# Side-chain requirements of a minibinder for an Amycolatopsis DUF2867 protein

The site on the DUF2867 domain-containing protein from Amycolatopsis posed a mixed chemical problem. Its helices presented aliphatic and aromatic side chains bordered by basic residues, so a binder had to cover an uneven, oily surface while accommodating a charged rim.

Target sequence: MTEPHLDGADYVEFKEIESENSLREFVAGVFGWSPAWVKALFGVRYVLAKALRLDTAAIPRTGRLRPEDVGFAPGDRIAFFTVRSGDPERYLVAGVDDSHLTGYLTFEAVPRGFRLGTIVHFHNRVGPAYFALIKPFHHLVIRGMLKAGAARPA

Starting 93-residue minibinder: MTIKQKMKRVKRKTKRVNRKLKKLKNNKHGKKAYKLMSTLFSIYLKAAEIAISALMKEGDYEALAEFLDDKAEFSDNYAKALDKAIAKAEAAN

Predicted starting complex, target first:
Amino acid sequence: MTEPHLDGADYVEFKEIESENSLREFVAGVFGWSPAWVKALFGVRYVLAKALRLDTAAIPRTGRLRPEDVGFAPGDRIAFFTVRSGDPERYLVAGVDDSHLTGYLTFEAVPRGFRLGTIVHFHNRVGPAYFALIKPFHHLVIRGMLKAGAARPA
Amino acid sequence: MTIKQKMKRVKRKTKRVNRKLKKLKNNKHGKKAYKLMSTLFSIYLKAAEIAISALMKEGDYEALAEFLDDKAEFSDNYAKALDKAIAKAEAAN
């Protein structure tokens, strides 16, 4: 599940939330959450990446992701991430690689809900500096994603 | 601490970072570091304004309190990074 990605990780954070949603509903809710102020933050993140001379990341598309459209097979795409592994009833590991870090966003079914994880491996000295700048905003985004994933579907 | 107290603390720590940036700017051996660090801090402050404004408008004071704590911690760490850059520039004099 997530254990192979934890080895050698420079940053590890897990948060749990109670929810009666299916894993597909939780993941779809997490990736479907994009309020206007979060989109503005991704715009500022784009400027930060250019100031650090990093590869420019695309601004995430807005829109609903249906639970049935969530891919769990290696190579499937979700937003900026590529699925590394998954099982629709148990877990999903989504990853992103670039020159300064590799990041994983992990979803695990637990007895009364879900565990959302962030796992980061730095590749050079730019990675830690970049992550330190975005970390306060990362916490806000993770909090919002957890709530959106746990919320009952409309 | 109250939200008001947390805001005041963040303002104080931001002033401290700005004073250290000015000290780095005024050293001829610190100009490259100043350009980068002032630009990064400005981008950070703009992003923080967006986040704080949104959280206040939504009335999400729990998230706002947590974010203000994270912002204060960032400012402390940035001040330490500036101390290192200043020391390097002063050693080059």
């Amino acid at each position: 599940m997530t254990e192979p990605h934890l080895d050698g990780a420079d940053y590890v954070e897990f948060k749990e939330i109670e929810s009666e949603n299916s894993l597909r509903e939780f993941v779809a809710g997490v990736f479907g959450w994009s309020p206007a102020w979060v989109k503005a933050l991704f715009g500022v993140r784009y400027v930060l990446a250019k100031a650090l001379r990093l590869d420019t990341a695309a601004i995430p598309r807005t829109g609903r992701l249906r639970p049935e459209d969530v891919g769990f097979a290696p190579g499937d795409r979700i937003a900026f991430f590529t699925v590394r592994s998954g099982d629709p009833e148990r877990y999903l590991v989504a990853g992103v690689d670039d020159s300064h870090l590799t990041g994983y966003l992990t979803f695990e079914a637990v007895p009364r809900g879900f565990r959302l994880g962030t796992i980061v491996h730095f590749h050079n000295r730019v990675g830690p500096a970049y992550f330190a700048l975005i970390k306060p905003f990362h916490h806000l985004v993770i909090r919002g994603m957890l709530k959106a994933g746990a919320a009952r579907p409309a | 601490m109250t939200i008001k107290q947390k805001m005041k603390r963040v303002k104080r720590k931001t002033k401290r970072v700005n004073r250290k940036l000015k000290k780095l700017k005024n050293n001829k051996h610190g100009k490259k570091a100043y350009k980068l660090m002032s630009t990064l801090f400005s981008i950070y402050l703009k992003a923080a304004e967006i986040a704080i404004s949104a959280l206040m408008k939504e009335g999400d004071y729990e998230a706002l309190a947590e974010f203000l704590d994270d912002k204060a911690e960032f400012s402390d760490n940035y001040a330490k990074a500036l101390d290192k850059a200043i020391a390097k520039a002063e050693a080059a004099n």

Binding was never measured; all structures and effects described here were computed predictions.

In the starting model, binder helices 2 and 3 lay against the target, and the loop between them reached target R143. Each variant carried one binder mutation and was compared with the reference, meaning the best design up to that point.

## Positions along helices 2 and 3

I50→F was expected to weaken binding greatly. On binder helix 2, isoleucine had rested against target A40 and L41, whereas phenylalanine met A40 and W37. Farther along the helix, target L48 exchanged its contact with binder I43 for one with binder L40. The larger, rigid ring may have shifted how the helix sat, and I50 was retained.

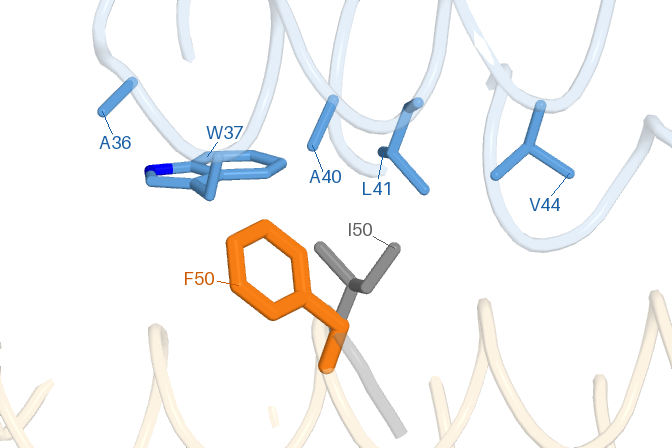
Binder I50→F near target A36, W37, A40, L41 and V44, with the old side chain in gray, the new one in orange and target residues in blue. Only one of the repeated predictions is pictured each time, with dashes for its possible hydrogen bonds; the text counts only contacts that most of the models share.

In predicted binding, the K84→R variant was severely impaired. The lysine on helix 3 had made no persistent target contact, and with arginine the binder could not be placed reliably. Both residues are positively charged, and the contacts did not explain the result. The reference stood.

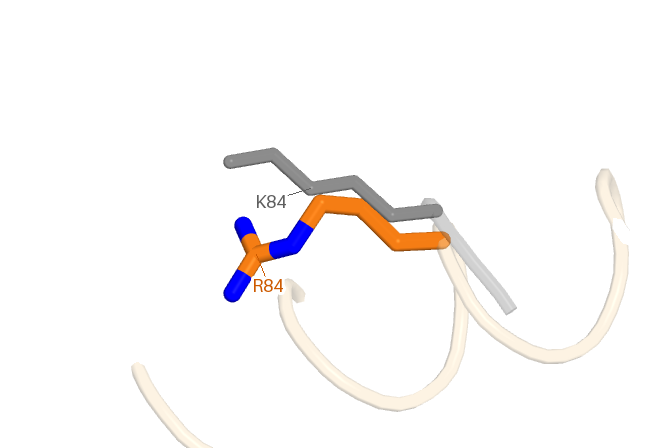
Binder K84→R, with no target residue near enough to be drawn.

A63→L, compared with the reference, was predicted to reduce affinity for the target. Alanine on helix 3 had touched target R143. Leucine kept that contact and reached target L140, but the salt bridge between binder D60 and target R143 disappeared. The extra bulk plausibly disturbed the arrangement around the arginine, and the mutation was dropped.

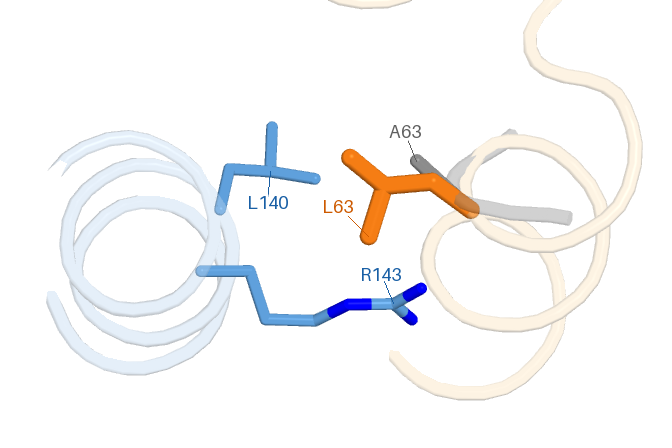
Binder A63→L beside target L140 and R143.

With E66→K in the binder, the modelled complex was much less stable. The glutamate on helix 3 had only grazed target R143, and the lysine variant had no dependable binding geometry. Reversing the charge near an arginine may have turned attraction into repulsion, since charges interact even without close contact. E66 was kept.

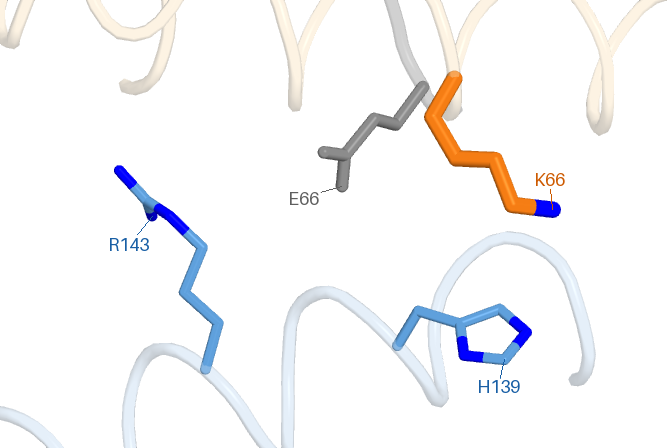
Binder E66→K near target H139 and R143.

## The apolar face of helix 2

The computed effect of L40→I on binding was roughly neutral. Both side chains lay against target L52 and L133. They are equal in size and differ in where they branch, a distinction this apolar patch appeared to tolerate. The reference kept its leucine.

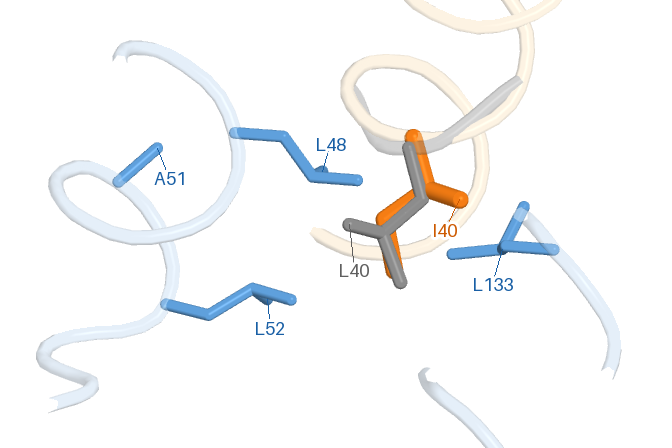
Binder L40→I among target L48, A51, L52 and L133.

L55→K was flagged in the prediction as probably binding more loosely than the reference. Lysine preserved the leucine's contact with target L140 and added target W37. However, binder A47 lost its contact with target V44, and binder D70 lost its hydrogen bond to target H139. Lysine's methylene groups can lie against apolar residues, but its charged tip is costly to remove from water, which may have unsettled the interface. L55 remained.

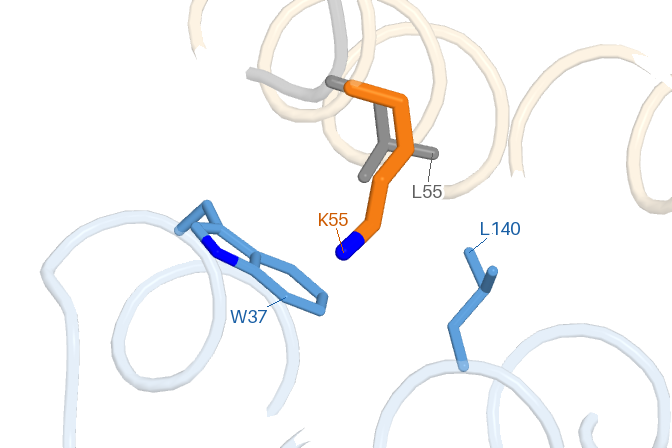
Binder L55→K beside target W37 and L140.

A54→L was expected to weaken binding sharply. Alanine had sat directly against target W37, and the leucine variant yielded no trustworthy placement on the target. A likely reading was that the indole ring left room for a methyl group but not for a larger, branched side chain. The mutation was not adopted.

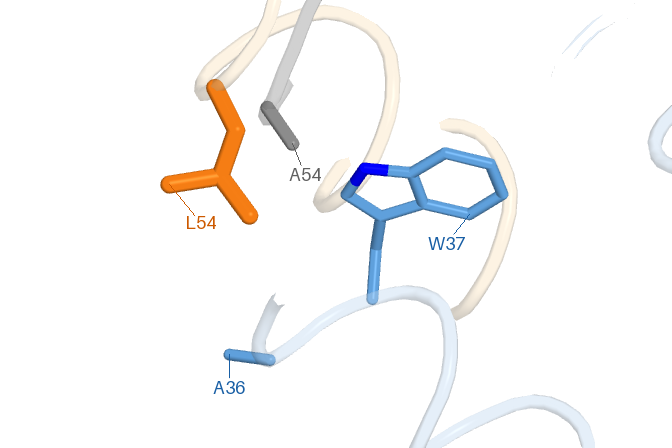
Binder A54→L beside target A36 and W37.

In predicted binding, the A47→G variant was greatly improved. Alanine had pressed against target V44 and F137, whereas glycine only brushed those residues and target L41. Glycine usually destabilizes a helix, and the contacts alone did not account for the gain. Removing the methyl group may have relieved crowding and let helix 2 settle more comfortably against the target. This variant became the reference.

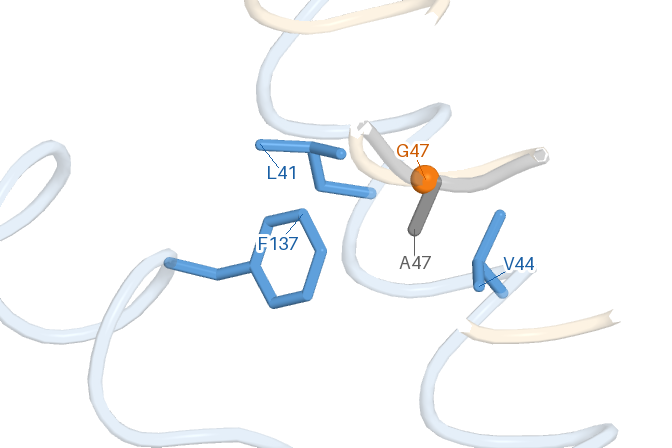
Binder A47→G facing target L41, V44 and F137.

## The basic rim and neighbouring apolar patch

D60→E, compared with the G47 reference, was predicted to roughly preserve affinity. In that reference, the loop aspartate formed salt bridges with target R143 and K147. The longer glutamate held only K147, while binder E66 paired with target R143. This exchange of partners may have balanced out, and D60 was retained.

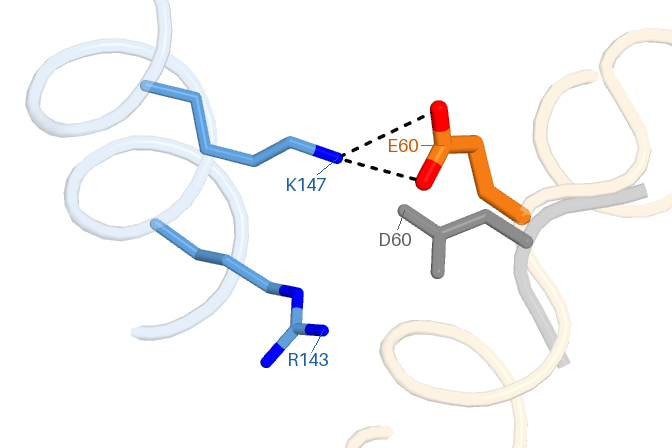
Binder D60→E near target R143 and K147.

Once the binder acquired Y44→F, the modelled complex was more stable. Tyrosine on helix 2 had contacted target F137, while phenylalanine nestled against target L133, P136 and F137. The mutation removed only a hydroxyl group, which is unfavorable to bury without a hydrogen-bond partner, so the plain ring probably suited this apolar patch better. The new reference carried both F44 and G47.

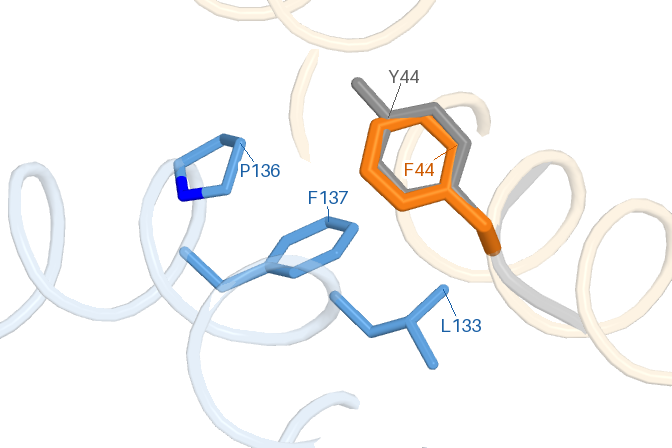
Binder Y44→F beside target L133, P136 and F137.

The computed effect of D70→R on binding was about neutral. Like the aspartate on helix 3, arginine touched target P136 and hydrogen-bonded to target H139, and it also lay against that histidine. Its positive charge, however, came close to that of target K15. Elsewhere, binder A51 gained contact with target F137, while binder F67 lost target L140. Gains and losses apparently offset each other, and the reference was unchanged.

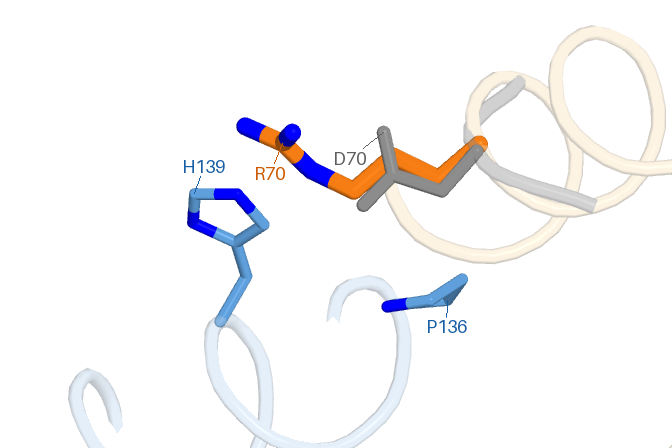
Binder D70→R beside target P136 and H139.

## The hydrophobic centre and the connecting loop

A51→I was flagged in the prediction as probably binding far more loosely than the reference. Alanine on helix 2 had made only glancing contact with target L41, F137 and L140. Isoleucine engaged all of them and target W37, but binder F44 lost target L133. The β-branched side chain may have acted as a wedge, adding local contact at the expense of the wider fit. A51 stayed.

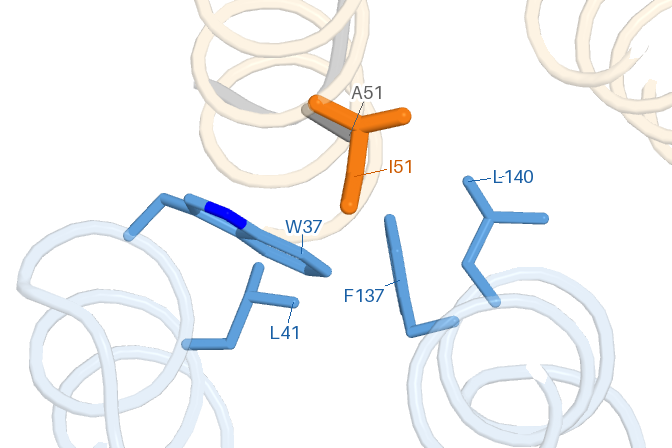
Binder A51→I among target W37, L41, F137 and L140.

D60→Y was expected to leave binding essentially unchanged. The loop's salt bridges to target R143 and K147 vanished, tyrosine found no lasting target contact, and binder E58 lost its hydrogen bond to target W37. Binder E66 again paired with target R143, which may have compensated. An acid at position 60 therefore seemed dispensable in this background, although the mutation was not carried forward.

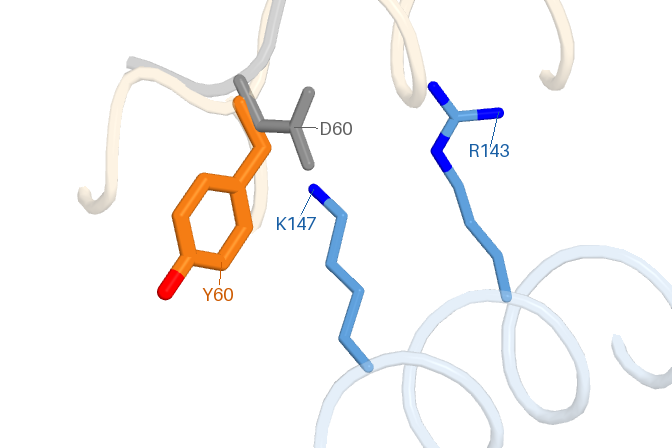
Binder D60→Y near target R143 and K147.

In predicted binding, the G47→W variant was strongly impaired. Where glycine had scarcely met the target, tryptophan contacted target L41, V44, R45, L48, L133, I134 and F137 and hydrogen-bonded to the L41 backbone. These extensive contacts did not explain the decline. Together with the advantage of glycine over alanine, the result suggested that bulk here hindered the seating of helix 2. G47 was kept.

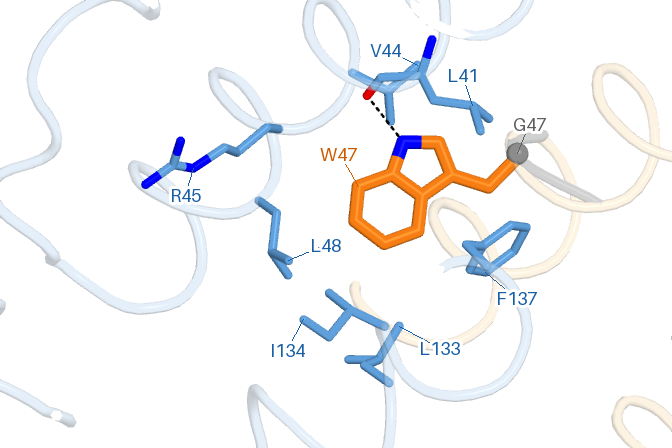
Binder G47→W among target L41, V44, R45, L48, L133, I134 and F137.

With F44→H in the binder, the modelled complex was far less stable. Phenylalanine had fitted against target L133, P136 and F137, but the histidine variant could not be positioned with any certainty. Imidazole is smaller and more polar than a phenyl ring. Since tyrosine had also fared worse than phenylalanine, this patch seemed to prefer a wholly apolar ring, and F44 was retained.

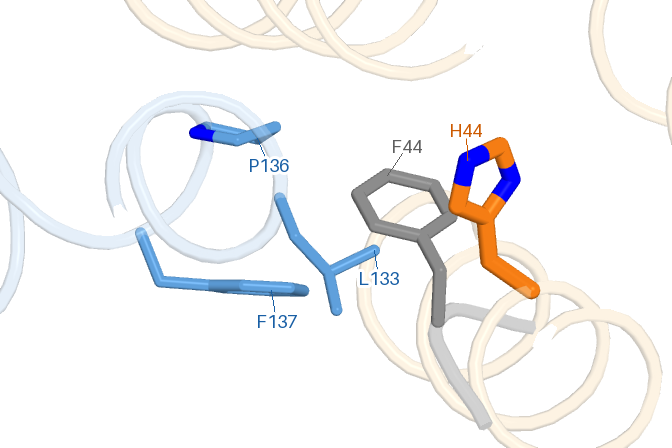
Binder F44→H beside target L133, P136 and F137.

## The interface as a whole

The best design combined A47→G and Y44→F. Its interface was modelled with confidence, and it was predicted to bind far better than the starting design.

Final sequence: MTIKQKMKRVKRKTKRVNRKLKKLKNNKHGKKAYKLMSTLFSIFLKGAEIAISALMKEGDYEALAEFLDDKAEFSDNYAKALDKAIAKAEAAN

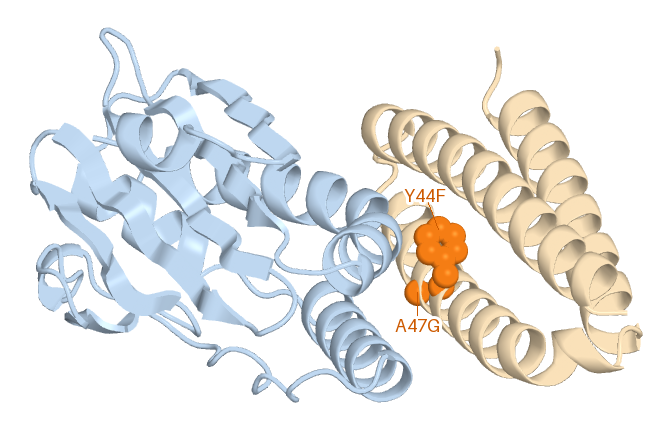
The whole final complex, with the target in pale blue, the binder in pale orange and side chains that differ from the start as orange spheres.

The predictions favored a closely fitting apolar face. On binder helix 2, L40 covered target L52 and L133, I43 met target V47 and L48, I50 met target W37, A40 and L41, and L55 met target L140. Binder F44, supported by F67 and F74 on helix 3, covered the patch around target L133, P136 and F137. Among the binder residues compared, the preferred choices were phenylalanine at 44, isoleucine at 50, leucine at 55 and either leucine or isoleucine at 40. Small residues were favored between them and nearby, with glycine at 47 and alanine at 51, 54 and 63.

At the rim, the predictions favored keeping an acidic residue within reach of target R143, while binder positions 60 and 70 tolerated changes in charge. They disfavored lysine at binder positions 55 and 66, polar rings at 44, phenylalanine at 50 and, for unexplained reasons, arginine at 84. Most consistently, they disfavored enlarging the small residues that faced the target, even when the larger side chain made more contacts.